# Nanobody swaps against a stress-response barrel protein

The target is a stress-response A/B barrel domain-containing protein from Mortierellaceae.

Target sequence: MAILHTVLFKIKEDSSDEKAKEMMTTIAAFQNQLPELIQSMHSGVDKSAQTQGFSYSFTMIFKNKQDLDTYIASEAHTQFAQKIGYPLIKDAIVVDYEIPGSKF

Starting nanobody, numbered sequentially along the chain: EVQLVESGGGVVQPGGSLRLSCAASGFSIKDYYMSWVRQAPGKGPEWVSWISDDGNVTFYADSVKGRFTISRDNSKNTLYLQMNSLRPEDTALYYCATDRIRRLFDISSSQGTLVTVSS

Backbone model:
């Protein structure tokens, strides 16, 4: 069963726009680094101003839960979390759900 | 109230072994990815190991691969870290945390358990 993995980020108040751009660029690069795990992804900055400060987002699709868990355990994800995410991100909302009858 | 309580730390000689436990109360660990994090004196936190909610996927920092084994017993609401072939550089305060990877950066604050590896 395919899994849709969506994350919304709120960054720390003392963070720079340059660091936030670096974060989003690093996340976007995951699809090239982990093409066997990430079936498709998109990322971006909120245009609605209705997210209560969660201004950055990505959505990834995985073939199954095992591939999602393997992505989370991957070196690329680990380096991101330690070097970029932890110093910059104040909070995150994570939404995972199954996509029945996947056509991808 | 939600709690994570670590135990099993102590003083051991290089080459020794310890088994750390992390008992959860007020919530069920079966719903969470779990991590061990350590902090050596004067250093920032280091993510040591991680285990998926069903236990089928694990991660280890390069510094501990082959020596440490993470495990969980969801029926006992407890996370474990078996530490073998301990080295002086493993000396640190060890914490467990819920690591809902859906919340990438949620490391639960706890007291930790001190591991000291010295002669």
């Amino acid at each position: 069963m395919a899994i849709l993995h969506t994350v919304l980020f709120k960054i720390k108040e003392d963070s720079s726009d340059e660091k936030a751009k670096e974060m989003m660029t690093t996340i976007a690069a995951f699809q090239n680094q982990l093409p066997e795990l990430i079936q498709s992804m998109h990322s971006g900055v909120d245009k609605s101003a209705q997210t209560q400060g969660f201004s950055y987002s990505f959505t990834m699709i995985f073939k199954n839960k095992q591939d999602l868990d393997t992505y989370i355990a991957s070196e690329a994800h680990t380096q991101f979390a330690q070097k970029i995410g932890y110093p910059l991100i104040k909070d995150a909302i994570v939404v995972d759900y199954e996509i029945p009858g996947s056509k991808f | 109230e939600v709690q994570l309580v670590e135990s099993g730390g102590g003083v051991v000689q290089p080459g020794g072994s310890l088994r750390l436990s992390c008992a959860a109360s007020g919530f069920s660990i079966k719903d969470y990815y779990m991590s061990w994090v350590r902090q050596a004196p004067g250093k920032g936190p280091e993510w040591v190991s991680w285990i998926s909610d069903d236990g089928n996927v694990t991660f280890y920092a390069d510094s501990v691969k082959g020596r440490f084994t993470i495990s969980r017993d969801n029926s006992k609401n407890t996370l474990y870290l078996q530490m073998n072939s301990l080295r002086p550089e493993d000396t640190a305060l060890y914490y467990c945390a819920t690591d809902r990877i859906r919340r990438l950066f949620d490391i639960s604050s706890s007291q930790g358990t001190l591991v000291t590896v010295s002669s």

All structures, and every effect of a swap on binding, are computed rather than measured.

## Along the target's helices

Trial 1. Binder Y33 hydrogen-bonds to target D69 and rests against I72, while binder F59 touches target A73 and T78. What does Y33N+F59Y do?

Result: Computed binding goes up sharply, making this the current lead. N33 hydrogen-bonds to target K65, and Y59 keeps the ring's contacts while bonding to target Q82. The whole binder also shifts, bringing its P45 against target Y86 and its W47 against target H77. Neither swap can be credited alone.

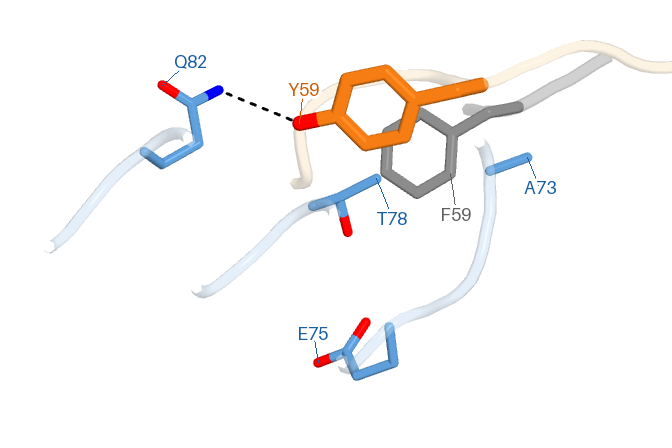
F59Y near target A73, T78 and Q82, with the old side chain gray, the new one orange and target residues blue. Throughout, dashed lines are the polar contacts of just the one model drawn; some don't hold up in repeat predictions, and the text doesn't count them.

Trial 2. Binder S52 touches target D69, and binder D54 holds a like charge near that acid. How does S52K+D54I fare?

Result: Computed binding goes far down, and the swaps are dropped. No reliable bound arrangement emerges. Although lysine complements the acid's charge, it may be too long here.

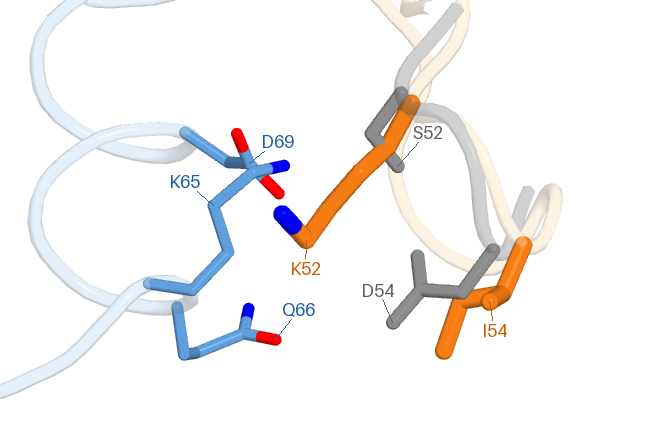
S52K+D54I overlaid on the earlier pose, near target K65, Q66 and D69.

Trial 3. Binder S52 and V57 both lie against target D69. What follows from S52D+V57Y?

Result: The current lead stays, as computed binding falls steeply. The binder's placement becomes uncertain. Its new aspartate may repel target D69, and the tyrosine may crowd the site.

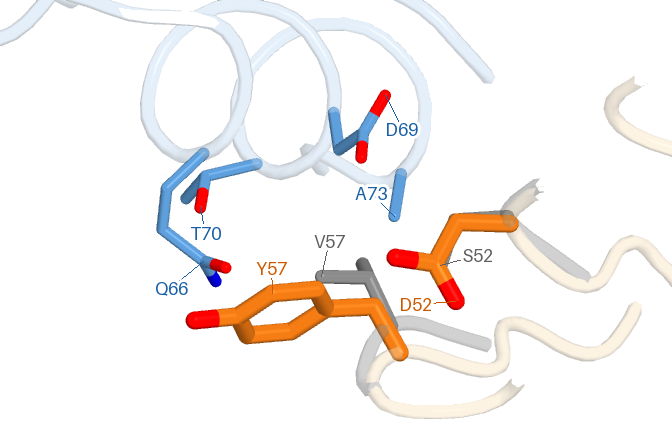
S52D+V57Y overlaid on the earlier pose, near target Q66, D69, T70 and A73.

## The binder's CDR2 and CDR3 regions

Trial 4. Binder T58 grazes target A73, and in the current lead F105 meets target I89 and A92. What does T58R+F105V change?

Result: Computed binding goes down, so neither swap is kept. R58 still only skims target A73, and V105 makes no lasting contact. Valine is probably too short to reach the nonpolar patch.

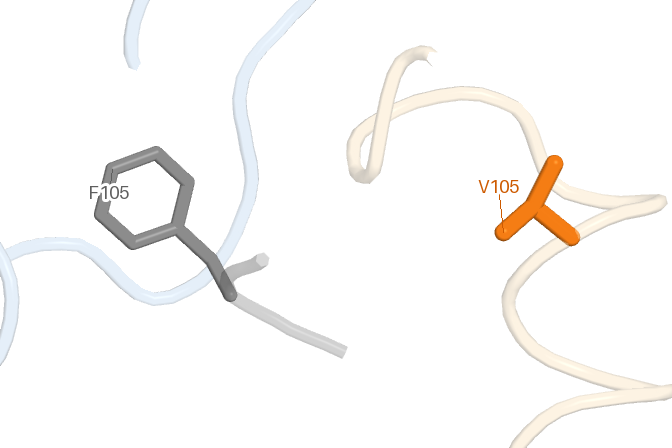
F105V, with the old binder overlaid on the new pose and no target residue close enough to draw.

Trial 5. Binder D53 forms a salt bridge with target K65, but both it and binder D54 sit near the target's acidic D69. What happens with D53T+D54N?

Result: Computed binding drops a long way, and the pair is discarded. The model cannot place the binder reliably. Losing the salt bridge may outweigh any relief from repulsion.

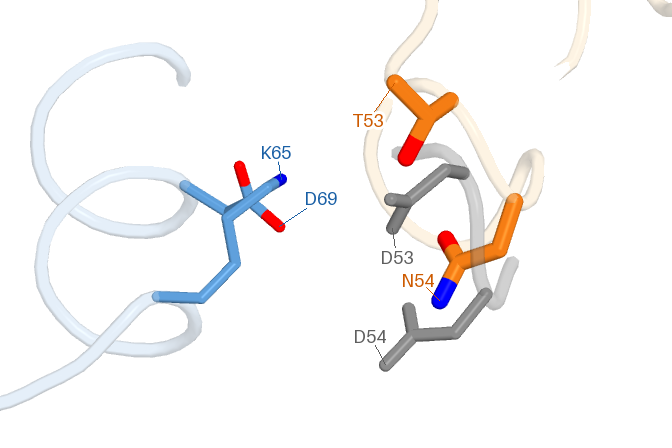
D53T+D54N beside target K65 and D69.

Trial 6. Binder S52 touches target D69, binder R103 pairs with target D91, and binder F105 meets target I89 and A92. How does S52K+R103N+F105W compare?

Result: It is rejected, with computed binding far down. No dependable pose remains to explain why, though the loss of arginine's charge and the added bulk at 52 and 105 are plausible causes.

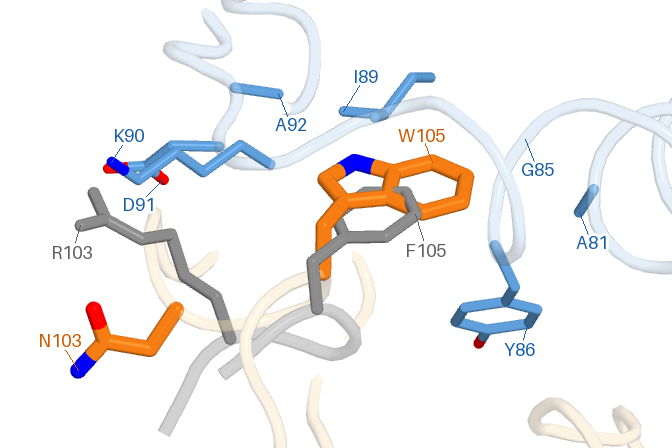
R103N and F105W near target Y86, I89, D91 and A92.

Trial 7. Binder D54 lies near target D69, which binder V57 touches. What does D54Y+V57Y do?

Result: Computed binding goes down heavily, and the current lead stands. Y54 finds no stable partner. Y57 touches target D69 and hydrogen-bonds to Q66, but binder S52 loses its contact with D69, suggesting that the ring disturbs the local fit.

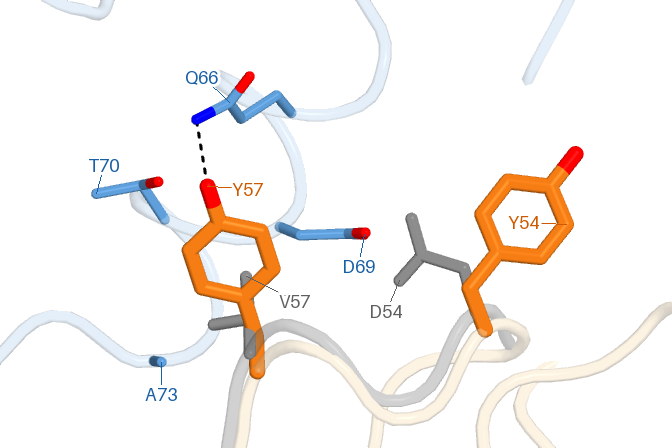
D54Y+V57Y near target Q66, D69, T70 and A73.

Trial 8. Binder Y59 contacts target A73, T78 and Q82, binder F105 meets target I89 and A92, and binder I107 has no regular partner. What comes of Y59F+F105L+I107F?

Result: Computed binding goes down, and the set is dropped. F59 keeps the ring's packing but lacks the hydroxyl that bonds to target Q82. Neither L105 nor F107 holds onto the target. As in trial 4, lost packing at 105 may contribute.

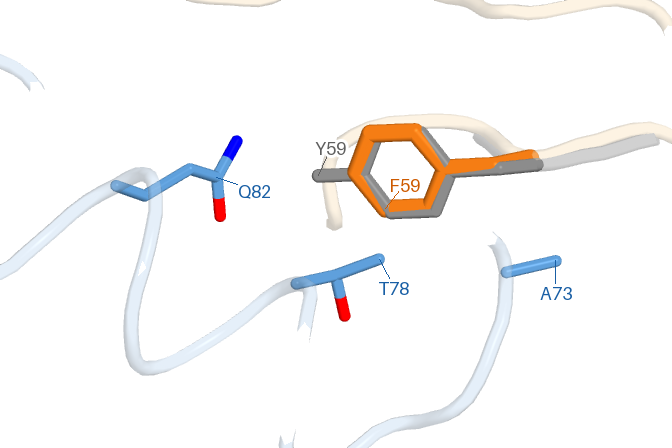
Y59F beside target A73, T78 and Q82.

## Around target K65 and D69

Trial 9. Binder D53 pairs with target K65, and binder V57 rests on target D69. What is the effect of D53E+V57H?

Result: A large fall in computed binding leaves the current lead in place. H57 adds a hydrogen bond to target T70, but E53 touches target K65 without forming the salt bridge. That pairing seems to depend on length as well as charge.

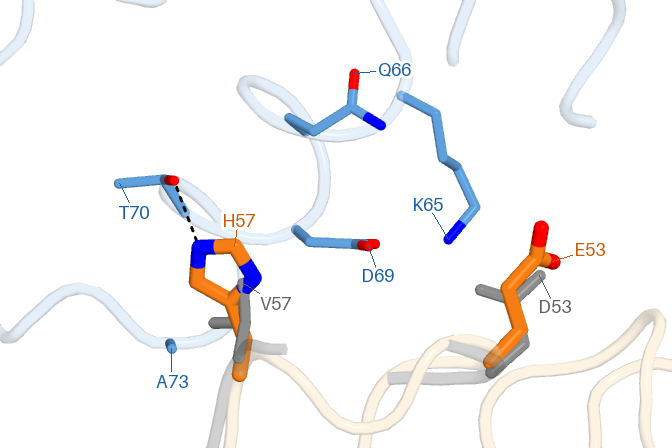
D53E+V57H near target K65, D69 and T70.

Trial 10. Binder S52 and V57 touch target D69, while binder R102 makes no lasting contact. How does S52N+V57I+R102Y fare?

Result: Computed binding goes up, and all three swaps enter the current lead. N52 hydrogen-bonds to target D69, and I57 stays against it. Y102 nestles among target F9, H77, F80 and I89, hydrogen-bonding to H77. This largely aromatic pocket probably suits a ring with a polar tip, though the tyrosine's contribution is not isolated.

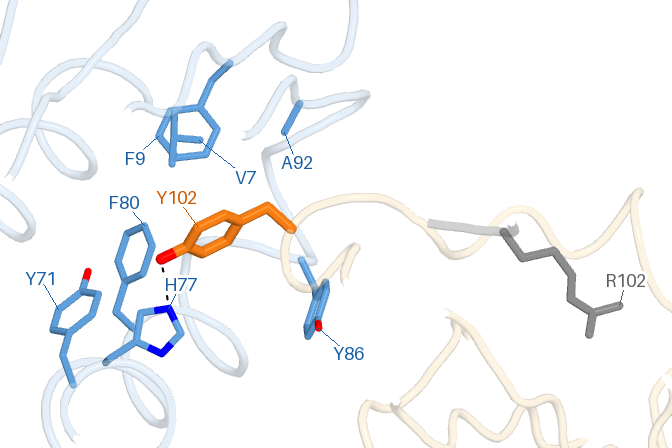
R102Y near target F9, H77 and F80, with the old binder overlaid on the new pose.

Trial 11. Binder N52 hydrogen-bonds to target D69, next to binder D53's salt bridge with target K65. What does N52H+D53G do?

Result: Computed binding sinks far below the current lead's, so both swaps are dropped. The pose is unresolved. Glycine cannot form the salt bridge, and histidine may fit poorly in asparagine's space.

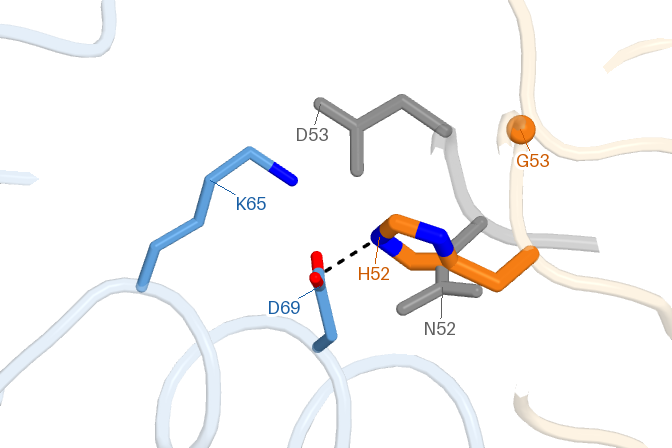
N52H+D53G beside target K65 and D69.

Trial 12. Binder N52 bonds to target D69, and binder Y59 contacts target A73, T78 and Q82. What about N52Y+Y59H?

Result: Computed binding goes steeply down, and neither swap survives. No convincing placement is found. Tyrosine may be too bulky at 52, and the more polar histidine may pack less well at 59.

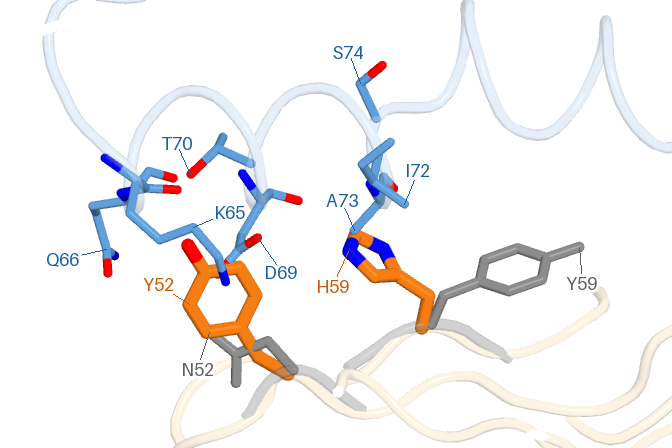
N52Y+Y59H overlaid on the earlier pose, near target K65, D69 and A73.

Trial 13. Binder I57 touches target D69, binder T58 grazes target A73, and binder Y59 lies across target A73 and T78. What follows from I57T+T58L+Y59E?

Result: The current lead holds, with computed binding far lower in the variant. Its contacts cannot be assigned reliably, but more polar side chains at 57 and 59 may sacrifice useful packing.

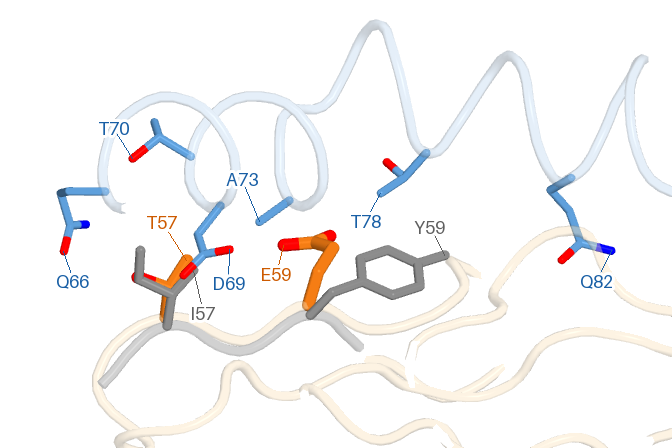
I57T and Y59E near target D69, A73, T78 and Q82.

Trial 14. Binder D53 pairs with target K65, while binder I57 and Y59 cover target D69, A73 and T78. How does D53R+I57G+Y59H compare?

Result: Computed binding goes down sharply, and the set is discarded. The binder has no clear pose. Its R53 would probably repel target K65, and glycine leaves no side chain to pack.

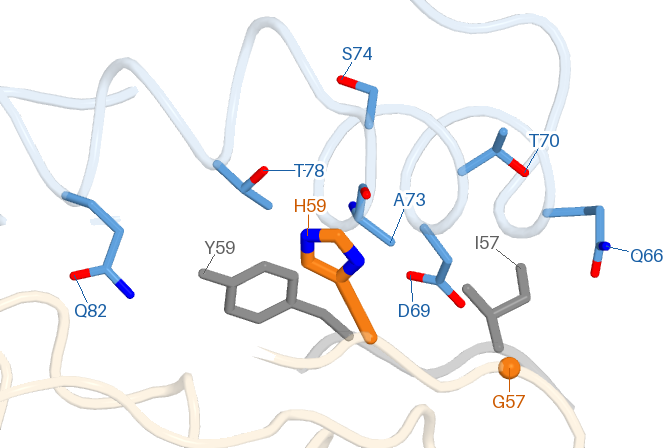
I57G and Y59H overlaid on the earlier pose, near target D69, A73 and T78.

## The target's helices and strands

Trial 15. Binder Y59 touches target A73 and T78 and bonds to Q82, while binder R100 has no stable partner. What does Y59F+R100N do?

Result: This becomes the current lead, as computed binding goes up. N100 hydrogen-bonds to the backbone of target A92 and touches V94, and binder Y102 also reaches A92. F59 retains its packing, though the bonds from binder positions 59 and 47 to target Q82 disappear. The new strand contacts plausibly outweigh those losses.

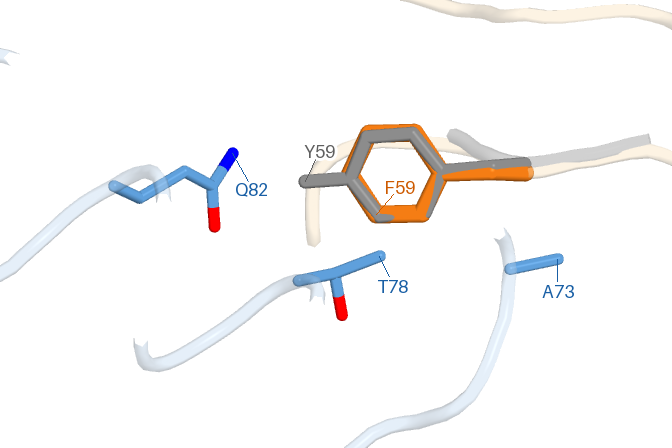
Y59F near target A73, T78 and Q82.

Trial 16. Binder N33 now only brushes target K65 and D69, while binder N100 engages target A92 and V94. What happens with N33E+N100S?

Result: Computed binding goes down, and the swaps are not kept. E33 puts a negative charge near target D69. S100 loses the backbone bond and scarcely reaches target V94. Either could explain the decline, despite a new contact between binder R103 and target A92.

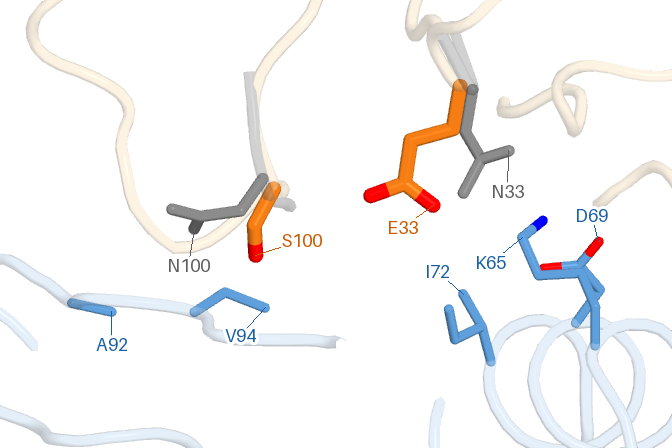
N33E+N100S near target K65, D69, A92 and V94.

## The whole interface

The best design comes from trial 15, with computed binding far above the start. It carries Y33N+S52N+V57I+R100N+R102Y, and position 59 is back to phenylalanine.

Final sequence: EVQLVESGGGVVQPGGSLRLSCAASGFSIKDYNMSWVRQAPGKGPEWVSWINDDGNITFYADSVKGRFTISRDNSKNTLYLQMNSLRPEDTALYYCATDNIYRLFDISSSQGTLVTVSS

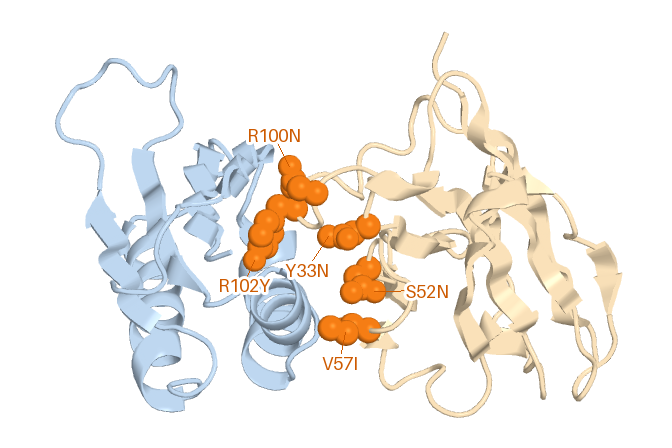
The final complex, with the target pale blue, the binder pale orange and side chains that differ from the start as orange spheres.

Because swaps always come in groups, preferences at single positions are inferences. Against the target's helices, the predictions favor binder D53 paired with target K65, a compact hydrogen-bond donor at 52 facing target D69, and a branched nonpolar side chain at 57. Either phenylalanine or tyrosine at 59 covers target A73 and T78, while the binder's unchanged W47 and W50 add packing.

Toward the strands, they favor asparagine at 100 for the backbone of target A92, tyrosine at 102 in the pocket around target F9, H77 and F80, arginine at 103 for target D91, and phenylalanine at 105.

They argue against replacing binder D53, even with glutamate, against bulky or charged residues at 52, rings at 57 and smaller aliphatic residues at 105, and against adding acids near target D69.